# Editing a nanobody against a bacterial DUF2442 protein

A phenylalanine sits in a loop of this bacterial DUF2442 domain-containing protein, offering an aromatic ring beside a strip rich in aspartates. Our binder is a 125-residue nanobody aimed at that surface. Every structure and binding outcome here is computed, not measured.

The target: MIPRIKSVKPLEKYMLHVTFDDGRDCLYDVGEDIENIKGYEDLKIIHGLFEQVQLDESRTCVFWNDFIDLPSDAIYEYGKGKAESYE

The starting nanobody: QVQLQESGGGLVQAGGSLRLSCAASGRSFRFYQMGWFRKAPGKEREFVAAIRGSGGSTYYADSVKGRFAFSRDNAKNTVYLQMNSLKPEDTAVYYCVAEFGSRRPIVDENPNGYWGQGTQVTVSS

The predicted pose of the binder on its target:
Amino acid sequence: MIPRIKSVKPLEKYMLHVTFDDGRDCLYDVGEDIENIKGYEDLKIIHGLFEQVQLDESRTCVFWNDFIDLPSDAIYEYGKGKAESYE
Amino acid sequence: QVQLQESGGGLVQAGGSLRLSCAASGRSFRFYQMGWFRKAPGKEREFVAAIRGSGGSTYYADSVKGRFAFSRDNAKNTVYLQMNSLKPEDTAVYYCVAEFGSRRPIVDENPNGYWGQGTQVTVSS
Repeated sequence: MIPRIKSVKPLEKYMLHVTFDDGRDCLYDVGEDIENIKGYEDLKIIHGLFEQVQLDESRTCVFWNDFIDLPSDAIYEYGKGKAESYE
Repeated sequence: QVQLQESGGGLVQAGGSLRLSCAASGRSFRFYQMGWFRKAPGKEREFVAAIRGSGGSTYYADSVKGRFAFSRDNAKNTVYLQMNSLKPEDTAVYYCVAEFGSRRPIVDENPNGYWGQGTQVTVSS
């Protein structure tokens, strides 16, 4: 099942604060994705782009433009909770 | 970075079948959409089929619908294109493509896509 995102907020150092409908609250490090996913380097190169993150209408991904999106299940799997997740 | 290696092409008689494979290297394969495009001499590269990462939904060009079946095996980082009822007009170099993400459908070329080297499929009459 694809988890649905309730909210997304850009933080410093290419971090996202993401909450899900099921109550999961996590921090996600997009900085690692910038190093490893083709096209994500624009989030660092284009001033202000990272802060423009939007939640898709389906709430199954976040995106920055037509070419850069991050699926909710990737965030759910690899995100870290403040108290509950260290995986 | 993702590297893609196609295999399974060859020469086949009209009405026959082939199964193409595309093996991917790299992490997080299951979050990549995978697709097949083909290029025939004198024609532009055209979309053939795509399969989403999450949920595994498939999409086909009208010209191959009902004849081709696209599947993925995330444990092996591999996708398969089963091509049945082949016609001479299916003759082309077939390219595997990988694009990270879930929002943009893989039906047009994307500058951020990873592409394989291609495998030749030739259908004789």

Numbering runs sequentially along each chain, without an antibody scheme. The nanobody's CDR3 loop spans the target's Phe67, a strand carrying Asp69, and a patch around Ile37, while CDR1 meets a helix bearing Glu77. Edits are always in the nanobody, and the residues they contact are the target's. Each variant is compared with the working design, initially the starting sequence, which stays unchanged unless a variant replaces it.

## R30K + S54G + G113V

Arg30 in CDR1 forms a salt bridge with Glu77, Ser54 in CDR2 touches Ile2 and hydrogen-bonds to Asp73, and Gly113 in CDR3 makes a backbone hydrogen bond to Lys38. The variant is expected to be a weaker binder. Lysine preserves the bridge, but both hydrogen bonds disappear, as does Arg104's contact with Phe67. Those losses may outweigh Phe31's new contact with Glu77.

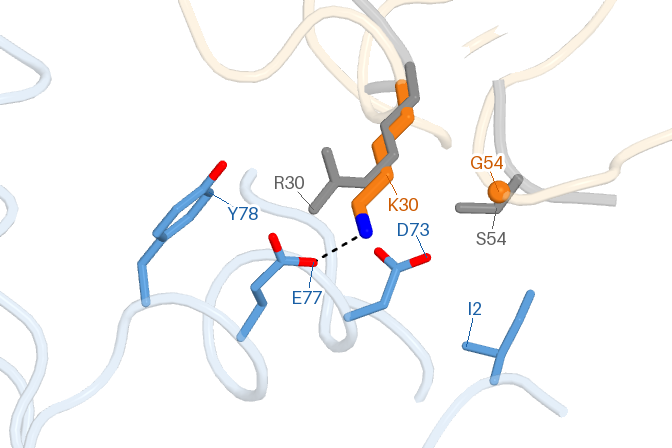
S54G and R30K near the target's Ile2, Asp73 and Glu77, with old side chains gray, new ones orange and target residues blue. The close-ups each come from a single predicted structure, whose polar contacts are dashed; some don't hold up in repeat predictions, and the text doesn't count them.

## S28T + R30S + S102G + R104S

Besides Arg30's bridge, these edits affect Ser28, which grazes Tyr78; Ser102, which bonds to Asp69 through its backbone and rests on Pro71; and Arg104, which lies against Phe67. The variant underperforms badly in silico. The model cannot place it reliably, perhaps because two positive charges vanish opposite an acidic surface.

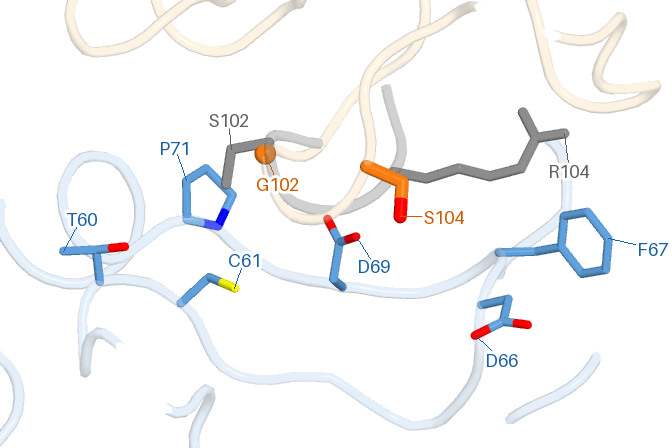
S102G and R104S with the target's Phe67, Asp69 and Pro71.

## N110D + N112E + Y114N

Late in CDR3, Asn110 touches Phe67, Asn112 meets Lys38 and Gly39, and Tyr114 leans on Lys38 while bonding to its backbone. A much weaker binder is expected. No dependable complex emerges; adding two acids near an already acidic target is one possible cause.

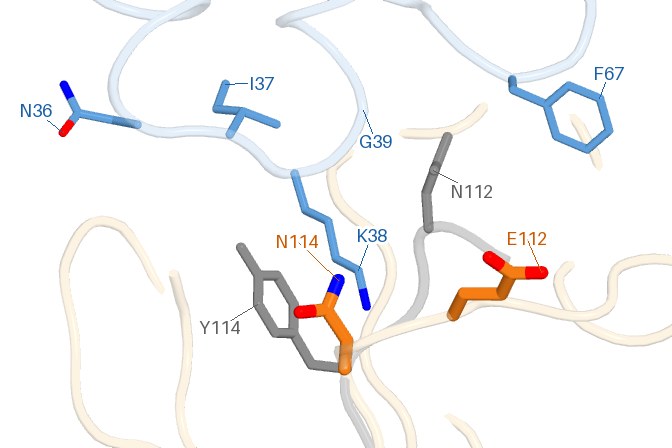
N112E and Y114N overlaid on the working design's pose, near the target's Lys38, Gly39 and Phe67.

## F100I + R103V

Phe100 nestles among Ile37, Tyr40, Leu70 and Pro71. Arg103 forms salt bridges with Asp56 and Asp66, lies along Cys61 and Phe63, and bonds to Asp69 through its backbone. In silico, the variant underperforms by a wide margin, with no settled pose. Short, branched side chains probably cannot replace the ring's breadth or the arginine's reach and charge.

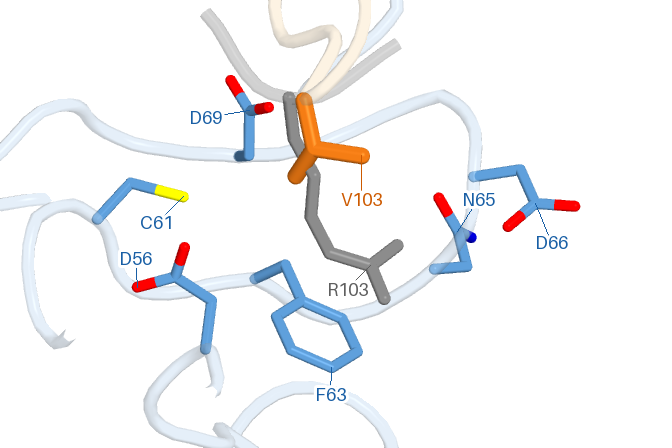
R103V among the target's Asp56, Phe63, Asp66 and Asp69.

## R30K + F31A + S54P + R103I

Phe31 in CDR1 covers Asp73, Ala74 and Tyr78, and changes here along with three hydrogen-bonding or charged residues, Arg30, Ser54 and Arg103. This is expected to be a far weaker binder. Its placement is uncertain, plausibly because it sheds both a ring and Arg103's charge.

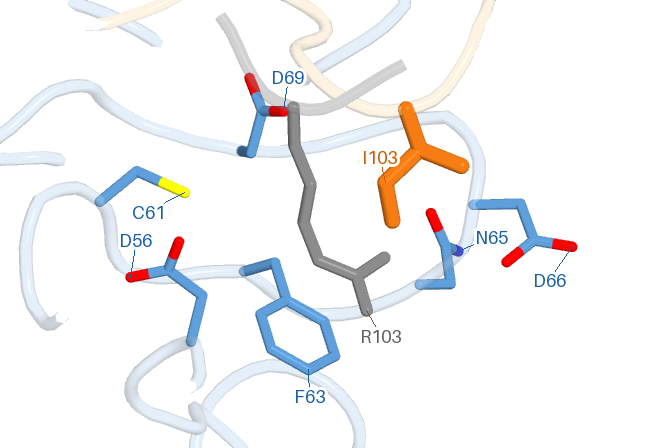
R103I with the target's Asp56, Phe63 and Asp66.

## R30Y + S54P + F100W

These edits replace the partners of Glu77 and Asp73 and enlarge the ring against Leu70. The variant strongly underperforms in silico and docks unconvincingly. Tryptophan may be too bulky, though the lost charge or proline's rigid backbone could also be responsible.

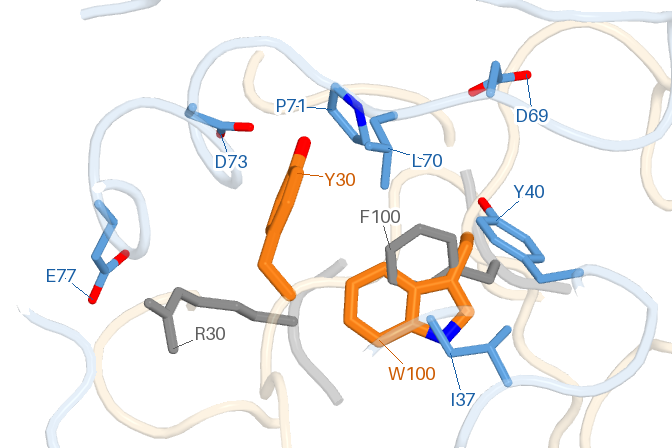
F100W and R30Y near the target's Tyr40, Leu70 and Glu77.

## F31R + S102G + P105R

Phe31 rests on the helix and Ser102 on the strand, while Pro105 has no lasting contact. The result is expected to be a much weaker binder, without a trustworthy pose. Extra positive charge does not appear sufficient when a ring is lost and CDR3 probably becomes floppier.

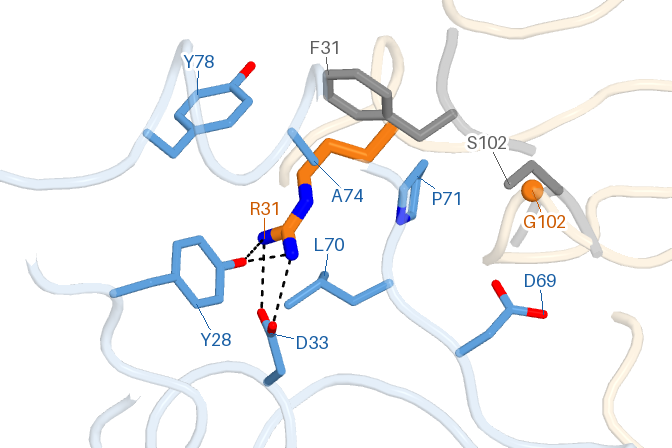
F31R and S102G with the target's Asp69, Pro71, Ala74 and Tyr78.

## R30V + F31N

Both edits fall in CDR1, at the Glu77 bridge and the ring over Ala74. The pair underperforms heavily in silico. With CDR3 intact and still no reliable complex, the helix contacts look important, although their separate contributions are unresolved.

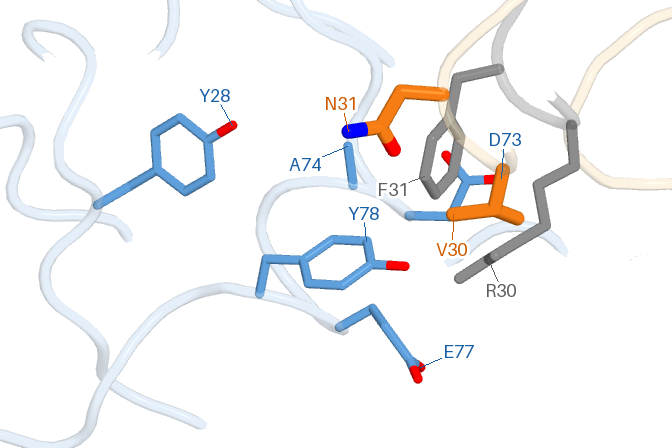
F31N and R30V facing the target's Ala74, Glu77 and Tyr78.

## S102K + G113L

Ser102 and Gly113 make backbone hydrogen bonds to Asp69 and Lys38, respectively. The variant is expected to be a stronger binder and becomes the working design. Both bonds survive, and Lys102 keeps the Pro71 contact while reaching Cys61 and hydrogen-bonding to Thr60. Ser54 loses its bond to Asp73. Lysine's length and charge plausibly suit this acidic region, but leucine may contribute too.

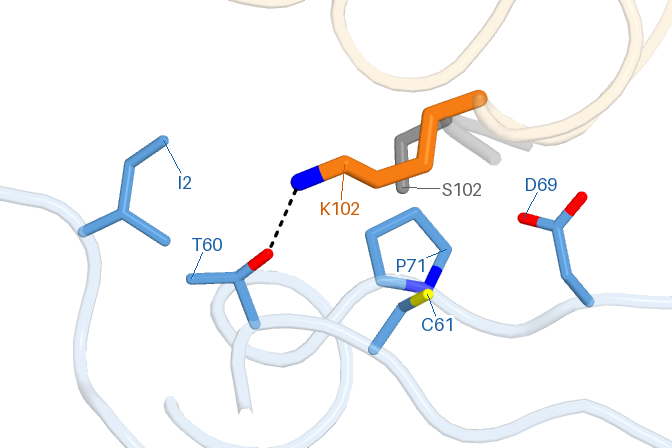
S102K beside the target's Thr60, Cys61, Asp69 and Pro71.

## S28T + F31R + R104S

Ser28 brushes Tyr78, Arg104 touches Phe67, and Phe31 now meets Pro71 as well as the helix. In silico, this variant falls far behind, with no secure placement. Like the earlier Phe31 replacements, it removes a ring that probably suits this largely nonpolar patch.

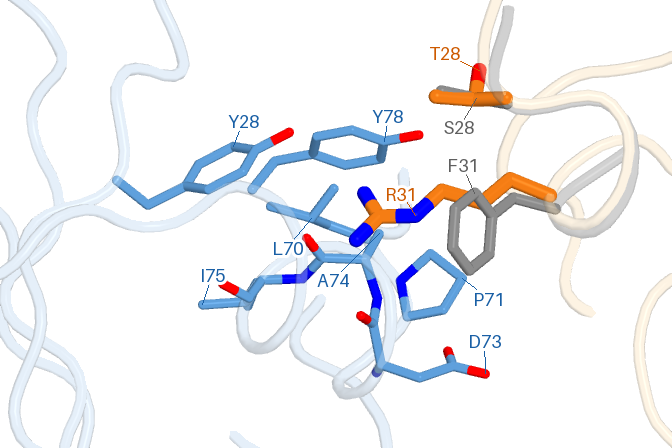
F31R and S28T overlaid on the working design's pose, near the target's Pro71, Ala74 and Tyr78.

## P105R + N112Y

Pro105 makes no steady contact, and Asn112 now only skims Lys38, Gly39 and Phe67. The expectation is a far weaker binder. The pose is unresolved, and these sparse contacts do not explain why; proline may help shape the loop.

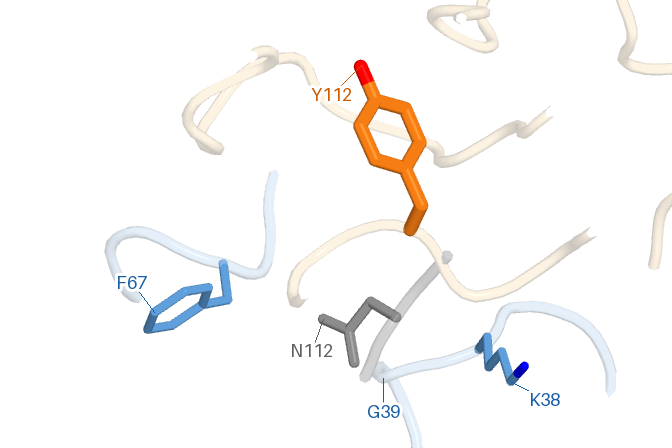
N112Y overlaid on the working design's pose, beside the target's Lys38, Gly39 and Phe67.

## R104A + N112Y

Arg104 lies against Phe67, which Asn112 also brushes. The variant underperforms sharply in silico and has no convincing pose. Both edits alter the surroundings of one ring, so neither can be singled out.

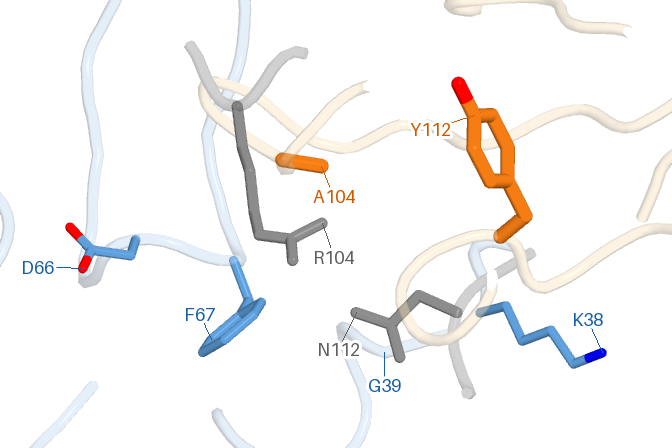
R104A and N112Y overlaid on the working design's pose, around the target's Phe67.

## F100K + K102V + Y114T

Phe100 fills the patch by Leu70, Lys102 reaches Thr60, and Tyr114 bonds to the backbone of Asn36 and Lys38. A much weaker binder is expected, and the model finds no firm arrangement. Putting a charge among nonpolar side chains is likely costly, as is shortening Lys102.

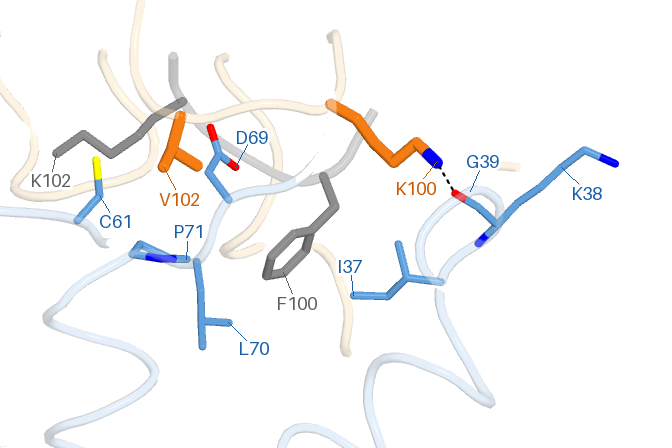
K102V and F100K with the target's Ile37, Cys61, Leu70 and Pro71.

## S54W + G101H

Ser54 lightly touches Ile2, and Gly101 in CDR3 just reaches Asp69. This pair underperforms severely in silico, leaving the complex ill-defined. The larger side chains may crowd the interface, or the loop may need glycine's freedom to bend.

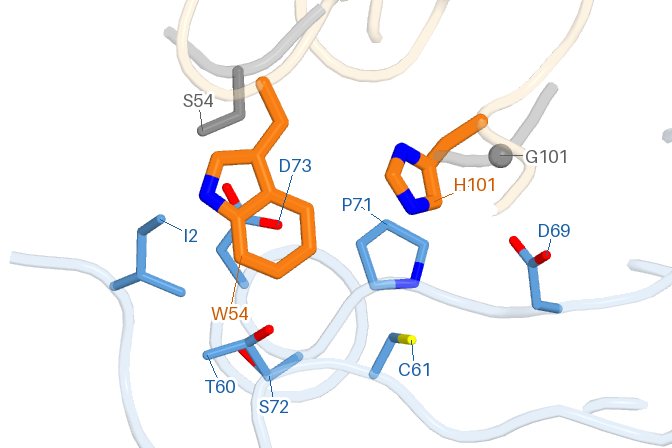
S54W and G101H near the target's Ile2, Asp69 and Asp73.

## S28Y + Y32F + G101D + R103P

Ser28, Tyr32 and Gly101 graze Tyr78, Ile37 and Asp69, respectively, while Arg103 lies across the strand. The variant is expected to be a far weaker binder and cannot be placed with confidence. Proline cannot donate a backbone hydrogen bond, and Asp101 may repel Asp69.

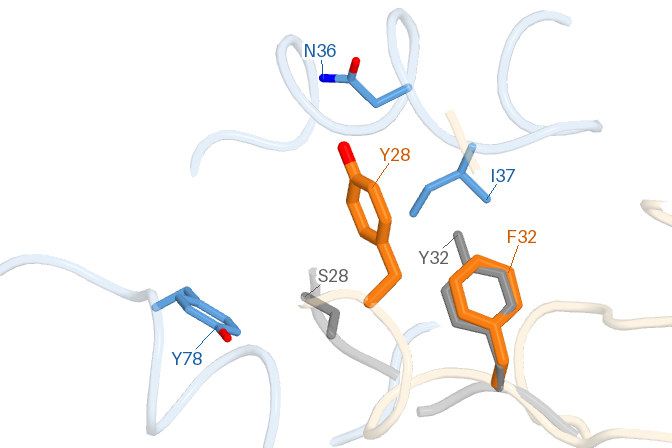
S28Y and Y32F overlaid on the working design's pose, near the target's Ile37 and Tyr78.

## F100Y + R104A

Phe100 sits among Ile37, Tyr40, Leu70 and Pro71, and Arg104 against Phe67. In silico, the variant underperforms greatly. Tyr100 keeps all four neighbors, but Ala104 has no stable contact and Lys102 leaves Thr60 and Cys61. The middle of CDR3 seems to loosen.

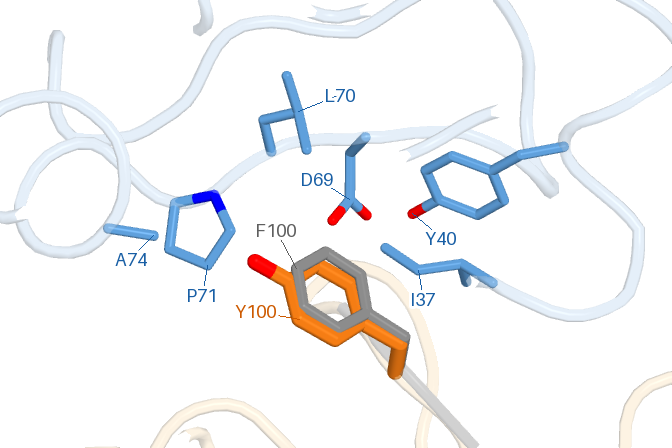
F100Y among the target's Ile37, Tyr40, Leu70 and Pro71.

## S28P + R52L + R104G + N112Y

Ser28 and Asn112 make glancing contacts, Arg52 in CDR2 has no steady partner, and Arg104 touches Phe67. The combination is expected to be a much weaker binder. No clear pose forms, possibly because proline and glycine disturb two loops at once.

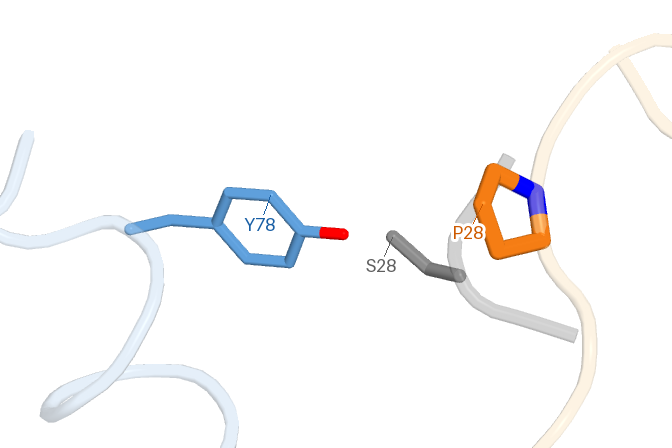
S28P overlaid on the working design's pose, beside the target's Tyr78.

## S28A + E99Q + R104A

Ser28 skims Tyr78, Glu99 in CDR3 has no regular contact, and Arg104 rests on Phe67. The variant outperforms the working design in silico and replaces it. Ala28 settles against Tyr78, Gln99 brushes Phe67, and this time Ala104 holds that ring too. Neutralizing Glu99 may reduce repulsion and offset the lost arginine, which would help explain why R104A fares differently here.

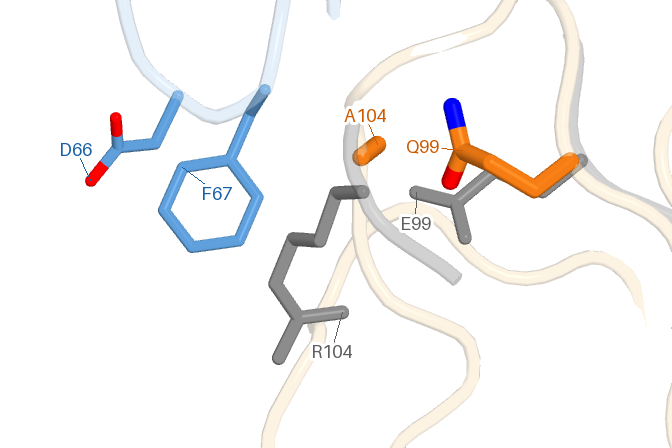
R104A and E99Q near the target's Asp66 and Phe67.

## G53S + F100Y + N112Y + Y114D

Gly53 in CDR2 has no lasting contact, Phe100 occupies its nonpolar patch, and Asn112 and Tyr114 both touch Lys38, the latter with a hydrogen bond. This variant is expected to be a stronger binder and is carried forward. Tyr112 spreads over Gly39, Phe67 and Ile68 and hydrogen-bonds to Asp42. Tyr100 retains its neighbors, Asp114 loses the hydrogen bond but still touches Lys38, and framework Gln1 joins it there. Ser53 stays clear. Tyr112's broad contact may help, but its earlier appearances suggest it depends on the surrounding sequence.

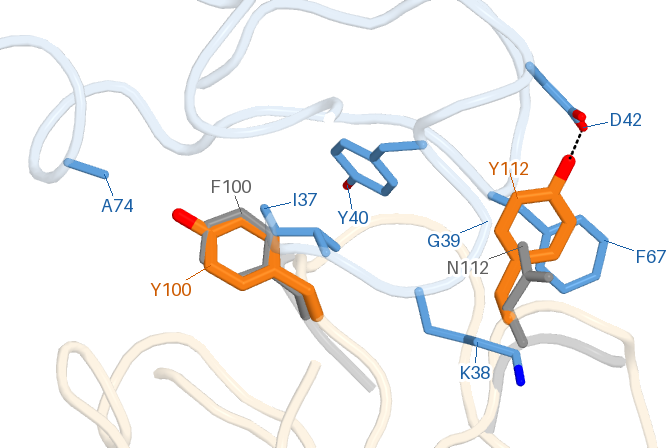
F100Y and N112Y with the target's Tyr40, Asp42 and Phe67.

## What the predictions favor

That last variant is the best overall. It has a confidently modelled interface and is expected to be a much stronger binder than the start.

Its sequence: QVQLQESGGGLVQAGGSLRLSCAASGRAFRFYQMGWFRKAPGKEREFVAAIRSSGGSTYYADSVKGRFAFSRDNAKNTVYLQMNSLKPEDTAVYYCVAQYGKRAPIVDENPYLDWGQGTQVTVSS

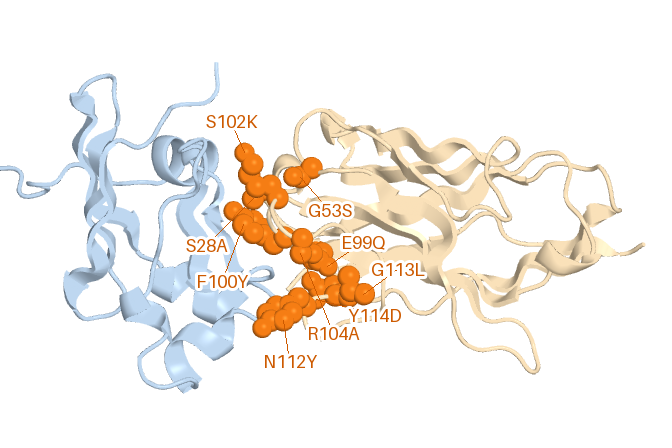
The final complex, with the target pale blue, the nanobody pale orange and changed side chains as orange spheres.

The predictions favor two aromatic anchors: the nanobody's Phe31 against the target's Pro71, Asp73 and Ala74, and phenylalanine or tyrosine at position 100 among Ile37, Tyr40, Leu70 and Pro71. They also favor long, positive side chains, with the nanobody's Arg30 facing Glu77, Lys102 reaching Thr60 and Arg103 pairing with Asp66. Positions 102 and 103 should keep their backbone hydrogen bonds to Asp69.

Around the target's Phe67, the final design uses a small Ala104, Asn110 and an aromatic Tyr112, alongside a neutral Gln99. Ala104 and Tyr112 both also appear in poorly scoring variants, so they are best treated as parts of a combination.

The predictions discourage removing either aromatic anchor, shortening Arg103, enlarging Gly101 or replacing Pro105. Since every variant combines edits, these are patterns across designs, and no single residue's effect is isolated.